The starting design was a 118-residue nanobody, modelled against a CdiI immunity protein domain-containing protein from Sphingomonas. It sat on a largely helical surface, engaging it with all three CDR loops and a little of the framework.

Target sequence: MTHSLTSTEQVLGGYLHQDWPGEFSTVDAAVAAMINAEPRSLREAAVSEIDALLARETDEARLRTILTDEAGCYYNPASEGSSYRDWLSGLVVRLAR

Starting nanobody: QVQLVESGGGLVQAGGSLRLSCAASRSDVNIRLMGWYRQAPGKQRELVADILDTGSTYYADSVKGRFTIARDNAKNTAYLQMNSLKPEDTAVYYCNAGEGTGPEEDLWGQGTQVTVSS

Structure prediction before any mutation:
């Protein structure tokens, strides 16, 4: 069954998976690898999904749960002093490029 | 056809500020992504800042905390406030509008020179 973050899972889950620090030295390296490998149409679909998520969810704990459980994203922006909202807002701009 | 026109460049001492503007020739089209790139002599063009029509922004690490991008969607105009300028910021600054599926389909301005003297 399709969930609301299907495309987001495809661009994040394979890169920011549970063992991502063993594959990528930084979150920015993982995102750069994803942008270099994934088609623009998929990245644009993820932008739409994330924009909708940010419009409907204001609670950081909910965003953490959703990103982990529905998008397979195991990076926690708090590890670098950021919030999910701030990190996702910057991410969608990178993905739209 | 949409054209982008930059303005606001010039010569400024280190520590100073400049405000760049980028106006699209038409306000009746939706421009999803606007931003600035810069190119210094002998270097590749690099992204400085981007802003979506939703207001979301992204900055290069080298300018975070010093530069601020904003836009007026009604005018299809983007603004780059550049504070605490350094000689390393010296470059030609190009406005970009992300309309297509890659850099070759983007709209580019003609560029405006920013020179920061030490």
């Amino acid at each position: 069954m399709t969930h609301s973050l299907t495309s987001t899972e495809q661009v994040l889950g394979g890169y920011l998976h549970q063992d991502w620090p063993g594959e990528f030295s930084t979150v920015d390296a993982a995102v750069a690898a994803m942008i270099n490998a994934e088609p623009r149409s998929l990245r644009e679909a993820a932008v739409s999904e994330i924009d909708a998520l940010l419009a409907r969810e204001t609670d950081e704990a909910r965003l953490r749960t959703i990103l982990t459980d529905e998008a397979g994203c195991y990076y926690n922006p708090a590890s670098e002093g950021s919030s999910y909202r701030d990190w996702l807002s910057g991410l969608v701009v990178r993905l739209a490029r | 056809q949409v054209q982008l026109v930059e303005s606001g460049g010039g010569l400024v001492q280190a520590g100073g500020s400049l405000r760049l503007s980028c106006a699209a020739s038409r306000s009746d089209v939706n421009i999803r992504l606007m931003g600035w790139y810069r190119q210094a002599p002998g270097k590749q063009r690099e992204l400085v800042a981007d802003i979506l029509d939703t207001g979301s922004t992204y900055y290069a690490d080298s300018v975070k905390g010093r530069f601020t991008i904003a836009r007026d969607n009604a005018k299809n105009t983007a603004y780059l406030q550049m504070n605490s300028l350094k000689p390393e910021d010296t470059a030609v600054y190009y406005c970009n509008a992300g309309e297509g599926t890659g850099p070759e389909e983007d709209l580019w301005g003609q560029g405006t020179q920013v020179t920061v003297s030490s």

Residues are numbered sequentially along each chain, not by an antibody scheme. All structures and binding outcomes here were computed rather than measured.

In CDR2, Asp50, Leu52 and Tyr58 gathered around target Val93. Target Arg97 formed salt bridges with the binder's Asp50 and Asp106, hydrogen-bonded to its Asn96, and lay against its Leu33 and Tyr37. CDR1 reached target Glu44, and the CDR3 backbone met target Arg40. Each trial mutated the best nanobody so far, called the parent.

The first trial was p.Arg32Thr/p.Gly102Leu. In CDR1, Arg32 formed a salt bridge with target Glu44, while Gly102 in CDR3 only grazed target Arg40. The sequence containing both mutations was predicted to bind more loosely. No reliable pose emerged. Threonine is short and uncharged, so losing the bridge was a plausible cause, although Leu102 may have contributed.

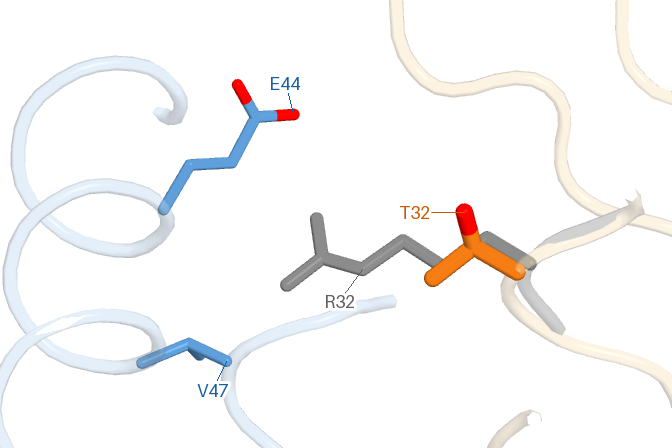
The p.Arg32Thr site with target Glu44 and Val47; close-ups show old side chains in gray, new ones in orange and target residues in blue. Dashes in these pictures mark polar contacts in a single prediction; the discussion ignores those that don't recur across predictions.

Next came p.Leu52Gln/p.Thr57Asp in CDR2. Leu52 rested on target Val92 and Val93, and Thr57 brushed target Ser89, Gly90 and Val93. For this variant, the modelled interface bound far worse. Its placement was uncertain, but an amide and a carboxylate would both be poor partners for exposed valines.

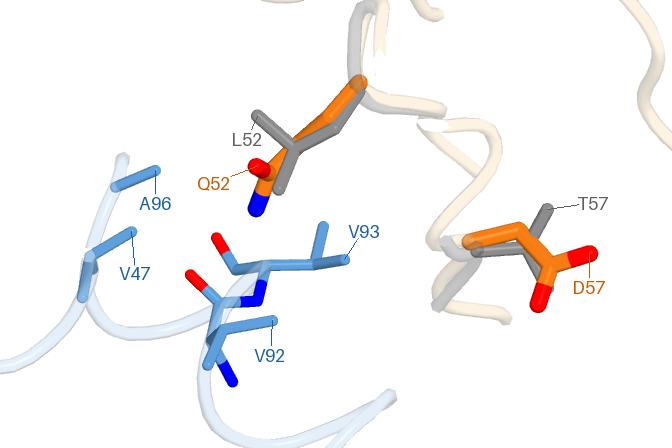
The p.Leu52Gln/p.Thr57Asp variant overlaid on the parent's pose, with target Val47, Val92, Val93 and Ala96.

Trial 3, p.Arg32Trp/p.Gly35Trp, replaced the arginine paired with target Glu44 and a CDR1 glycine at the fringe of target Arg97. The variant showed reduced predicted binding, with no dependable pose. Tryptophan cannot form a salt bridge, and a large ring in place of glycine may also have caused crowding.

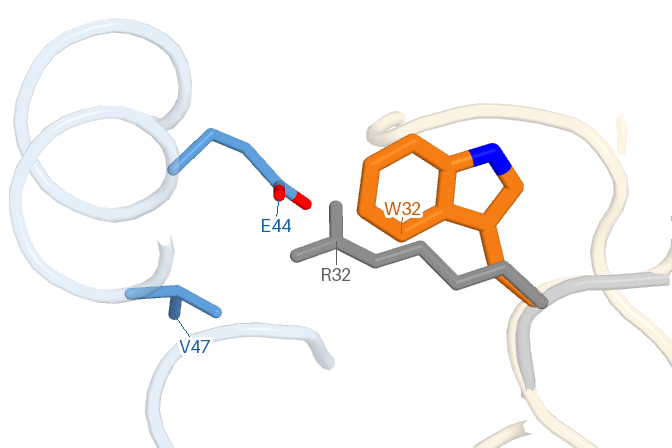
The p.Arg32Trp site overlaid on the parent's pose, with target Glu44 and Val47.

In trial 4, p.Thr101Gln/p.Gly102Glu changed two CDR3 residues that skimmed target Arg40. Computed binding was essentially flat, and the starting design remained the parent. Gln101 made a backbone hydrogen bond with that arginine, but Glu102 hardly met it. An opposite charge nearby evidently did not guarantee a salt bridge.

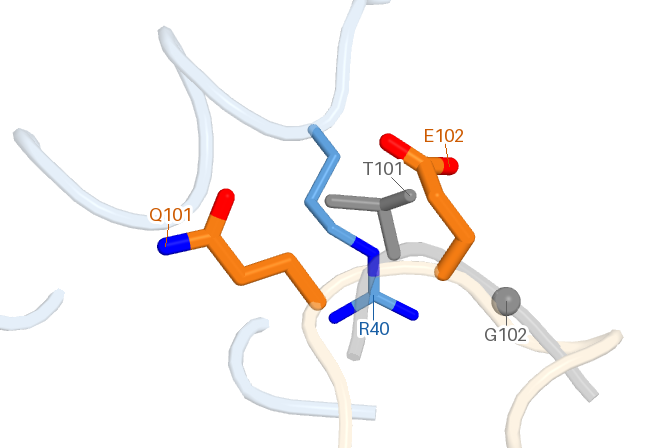
The p.Thr101Gln/p.Gly102Glu sites with target Arg40.

Trial 5 introduced p.Gly98Lys at a CDR3 position with no stable target contact. This sequence was predicted to bind more tightly and became the parent. Lys98 lay against target Arg97, and the binder's Leu52 gained contact with target Ala96. The lysine also brought positive charge close to target Arg40 and Arg97, so the added packing presumably outweighed some repulsion.

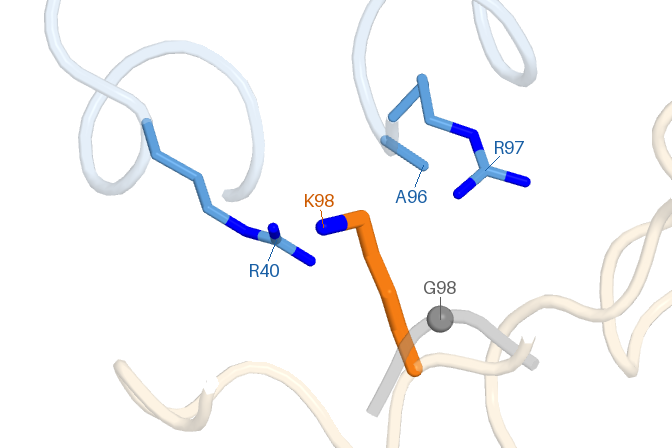
The p.Gly98Lys site with target Arg40, Ala96 and Arg97.

Trial 6 was p.Ser56Asp/p.Thr57Asp. Both CDR2 residues lightly touched target Ser89 and Val93, with Ser56 also near target Val92 and Thr57 near target Gly90. The predicted interface bound far worse. The nanobody adopted a different pose, with Asp56 making a backbone hydrogen bond to target Arg94 and Asp57 grazing target Asp28 and Arg94. Two carboxylates probably suited the original patch poorly, given its valines and the nearby target Asp51.

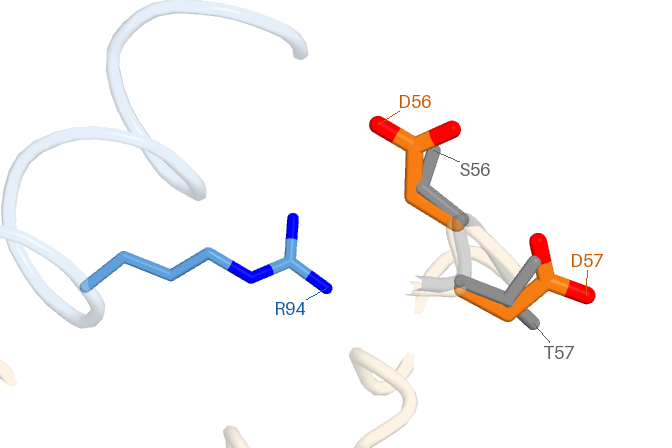
The p.Ser56Asp/p.Thr57Asp sites with target Arg94, the parent overlaid on the variant's pose.

Trial 7, p.Ser56Arg/p.Tyr58Trp, changed the same lightly engaged serine and a CDR2 tyrosine lying across target Gly90, Val93 and Arg94. The variant showed greatly improved predicted binding and was carried forward. Arg56 formed a salt bridge with target Asp51, hydrogen-bonded to target Ser89, and packed against that serine and target Val92. Trp58 kept the tyrosine's partners. Elsewhere, the binder's Gly102 gained a backbone hydrogen bond to target Arg40, while its Tyr37 lost contact with target Arg97. Arginine's reach and charge offered a likely explanation, but this pair alone could not apportion the credit.

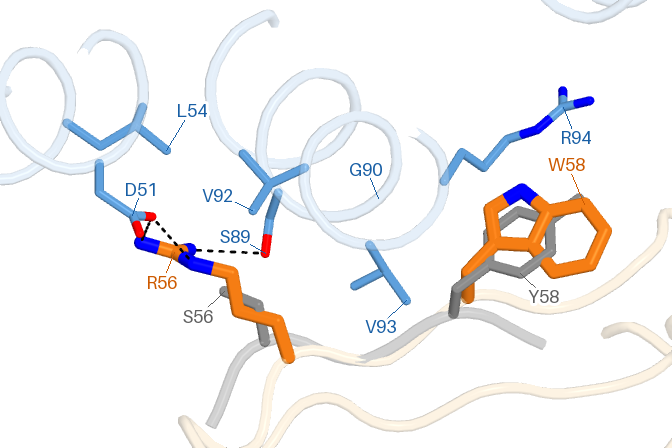
The p.Ser56Arg/p.Tyr58Trp sites with target Asp51, Leu54, Ser89, Gly90, Val92, Val93 and Arg94.

In trial 8, p.Lys98Val replaced the lysine that leaned on target Arg97 and sat near target Arg40. Computed binding went down. Val98 scarcely reached target Arg40, Ala96 or Arg97. The binder's Tyr37 regained packing on target Arg97, but its Arg56 lost packing on target Ser89. Since glycine and valine both trailed lysine, length seemed to matter more here than avoiding like charges.

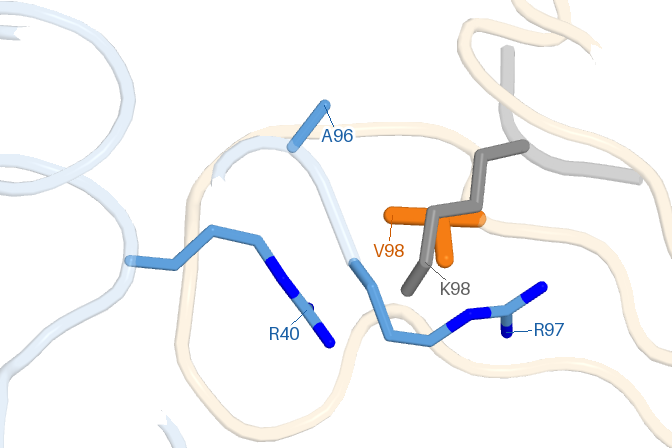
The p.Lys98Val site with target Arg40, Ala96 and Arg97.

Trial 9, p.Leu33Glu, altered a CDR1 leucine nestled against target Ala96 and Arg97. This sequence was predicted to bind much more loosely and could not be placed with confidence. Glutamate might appear to complement arginine, but it probably sacrificed nonpolar packing and added charge to a site already served by the binder's Asp50.

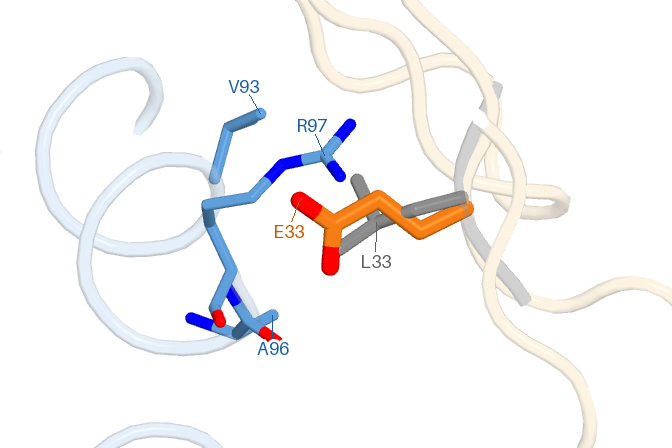
The p.Leu33Glu variant overlaid on the parent's pose, with target Val93, Ala96 and Arg97.

Trial 10 combined p.Asp50Tyr/p.Asp106Glu. Asp50 touched target Val93 and formed a salt bridge with target Arg97, which Asp106 in CDR3 by then only brushed. The modelled interface bound far worse. Tyr50 packed on the arginine without neutralizing it, and Glu106 found no lasting partner. New contacts from the binder's Arg56 and Lys98 came alongside lost hydrogen bonds from its Asn96 and Gly102. Disruption of the polar network around target Arg97 was the likeliest cause.

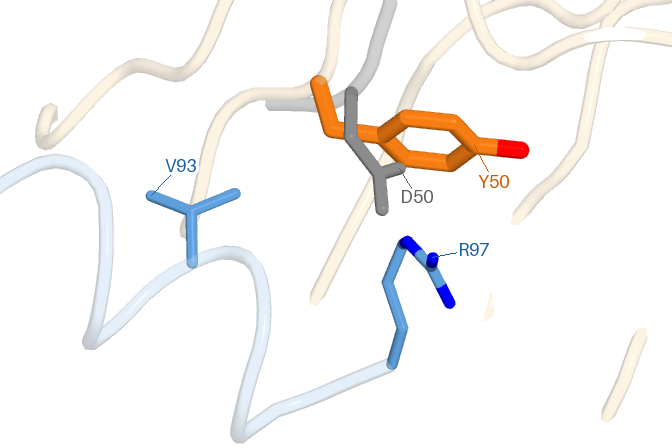
The p.Asp50Tyr site with target Val93 and Arg97.

Trial 11 made the single mutation p.Arg56Gln, at the residue engaging target Asp51, Ser89 and Val92. The variant showed sharply reduced predicted binding. The pose shifted, leaving Gln56 with a backbone hydrogen bond to target Arg94. The binder's Asp50 gained a salt bridge to that arginine, while its Arg32 lost the bridge to target Glu44. With Trp58 still present, this isolated the importance of Arg56, which appeared to anchor the whole orientation.

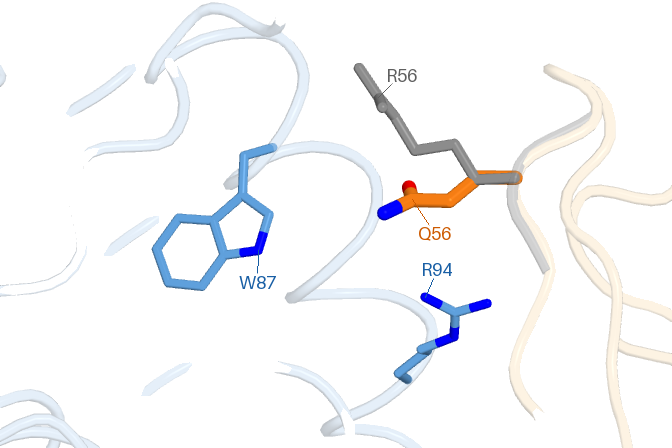
The p.Arg56Gln site with target Trp87 and Arg94, the parent overlaid on the variant's pose.

In trial 12, p.Arg32Gln changed only the partner of target Glu44. Computed binding fell. Gln32 merely grazed target Arg40 and Ala96, and the binder's Thr101 and Gly102 lost their contacts with target Glu44 and Arg40, respectively. Together with the threonine and tryptophan variants, this suggested that position 32 needed a positive charge.

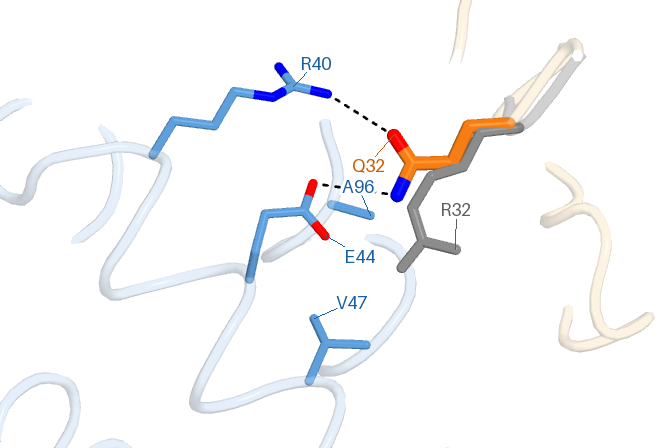
The p.Arg32Gln site with target Arg40, Glu44, Val47 and Ala96.

Trial 13 was p.Leu33Ile/p.Arg56Ser. Leu33 covered target Ala96 and Arg97, and Arg56 held target Asp51, Ser89 and Val92. The sequence was predicted to bind much more loosely. Ile33 kept only the contact with target Arg97, and Ser56 just brushed target Val93. Losing Arg56 could account for much of the drop, as it had with glutamine, so isoleucine's own cost remained unclear.

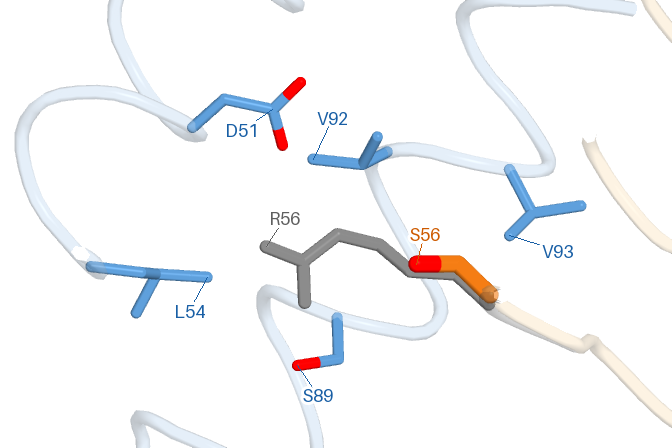
The p.Arg56Ser site with target Asp51, Leu54, Ser89, Val92 and Val93.

Trial 14, p.Leu52Arg/p.Thr57Ile, replaced the leucine resting on target Ala96 and the threonine skirting target Ser89, Gly90 and Val93. The predicted interface bound far worse, and no trustworthy pose was found. A long, charged side chain may have fitted badly in leucine's nonpolar niche, although Ile57 could not be cleared of blame.

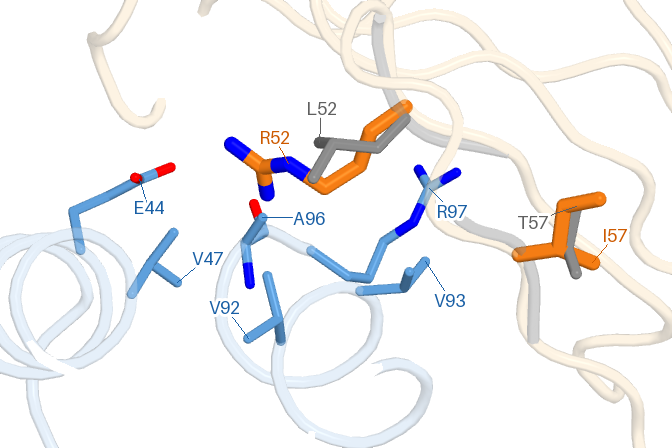
The p.Leu52Arg/p.Thr57Ile variant overlaid on the parent's pose, with target Glu44, Val47, Val92, Val93, Ala96 and Arg97.

Trial 15 brought p.Gly100Glu/p.Gly102Asn to CDR3. Gly100 no longer had a consistent target contact, while Gly102 made a backbone hydrogen bond to target Arg40. The variant showed improved predicted binding and became the parent. Neither new residue steadily touched the target. Instead, the binder's Pro103 packed on target Arg40, its Glu104 formed a salt bridge there, and its Asp50 gained packing on target Arg97, although Thr101 left target Glu44. Replacing two flexible glycines may have reshaped the loop so that neighbouring residues met the target.

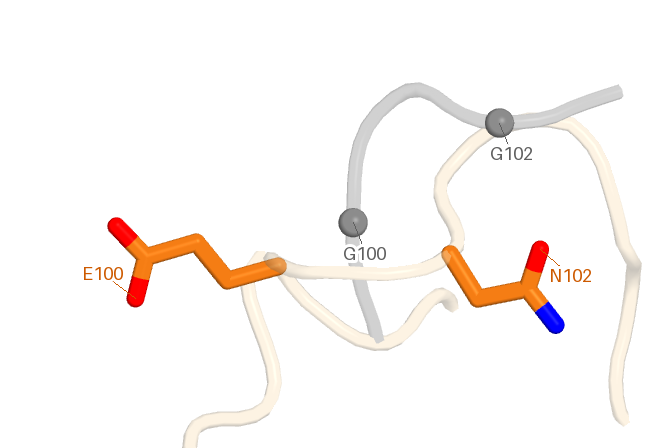
The p.Gly100Glu/p.Gly102Asn sites, with the parent overlaid on the variant's pose and no target residue near enough to draw.

Trial 16 paired p.Gly35Phe/p.Asp50Thr. Gly35 lay at the edge of target Arg97, while Asp50 bridged to that arginine and packed against it and target Val93. Computed binding dropped steeply, and the pose was unresolved. Threonine could not supply the charge, and phenylalanine may have crowded the site. The two effects could not be separated.

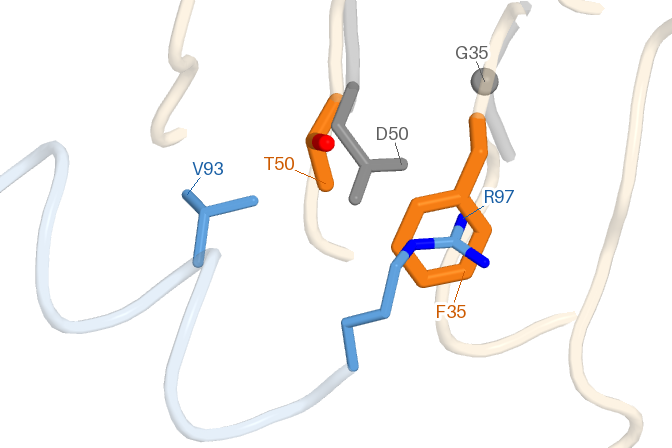
The p.Gly35Phe/p.Asp50Thr variant overlaid on the parent's pose, with target Val93 and Arg97.

Trial 17, p.Leu52Tyr, again changed the leucine against target Ala96. The sequence was predicted to bind more loosely. Tyr52 retained that contact and added target Val92, so the contacts did not explain the decline. A rigid ring with a polar tip may simply have fitted less comfortably.

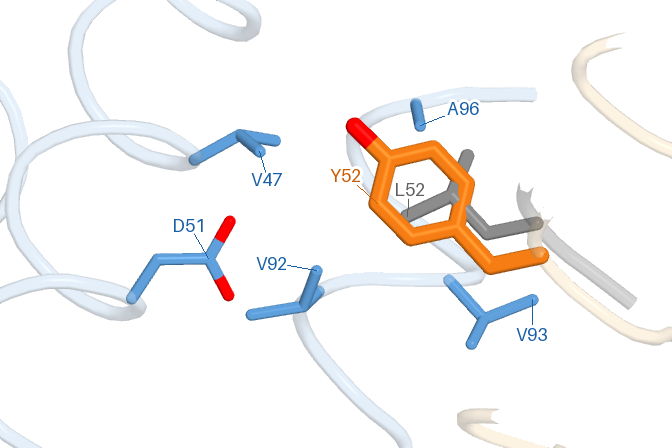
The p.Leu52Tyr site with target Val47, Asp51, Val92, Val93 and Ala96.

The best design was therefore the one from trial 15, carrying p.Ser56Arg/p.Tyr58Trp/p.Gly98Lys/p.Gly100Glu/p.Gly102Asn. It had a confidently modelled interface and was predicted to bind far better than the starting design.

Final nanobody: QVQLVESGGGLVQAGGSLRLSCAASRSDVNIRLMGWYRQAPGKQRELVADILDTGRTWYADSVKGRFTIARDNAKNTAYLQMNSLKPEDTAVYYCNAKEETNPEEDLWGQGTQVTVSS

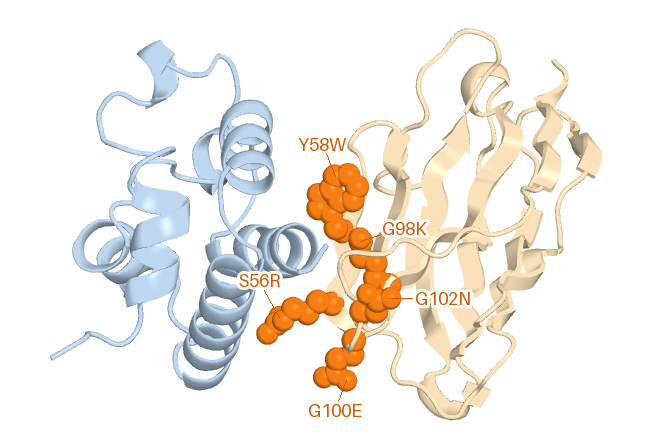
The whole final complex, with the target in pale blue, the binder in pale orange and side chains that differ from the start as orange spheres.

Against this target, the predictions favored a nonpolar centre bordered by well-placed charges. The binder's Leu33, Leu52 and aromatic residue 58 covered the helical face from target Gly90 to Ala96, with tryptophan retained at 58 but never tested alone. The clearest preferences were for arginine at binder position 56, reaching target Asp51 and Ser89, and at 32, reaching target Glu44. Target Arg97 was best served by the binder's Asp50 and Asn96, with a long side chain such as lysine at 98. Target Arg40 was met by the binder's Pro103 and Glu104 once glycines 100 and 102 had been replaced.

The predictions disfavored neutral replacements for either binder arginine, glutamate at 33, valine at 98 and tyrosine at 52. With less certainty, because these mutations came in pairs, they also argued against losing Asp50, adding bulk at 35, putting polar or charged residues at 52, and placing acids at 56 and 57.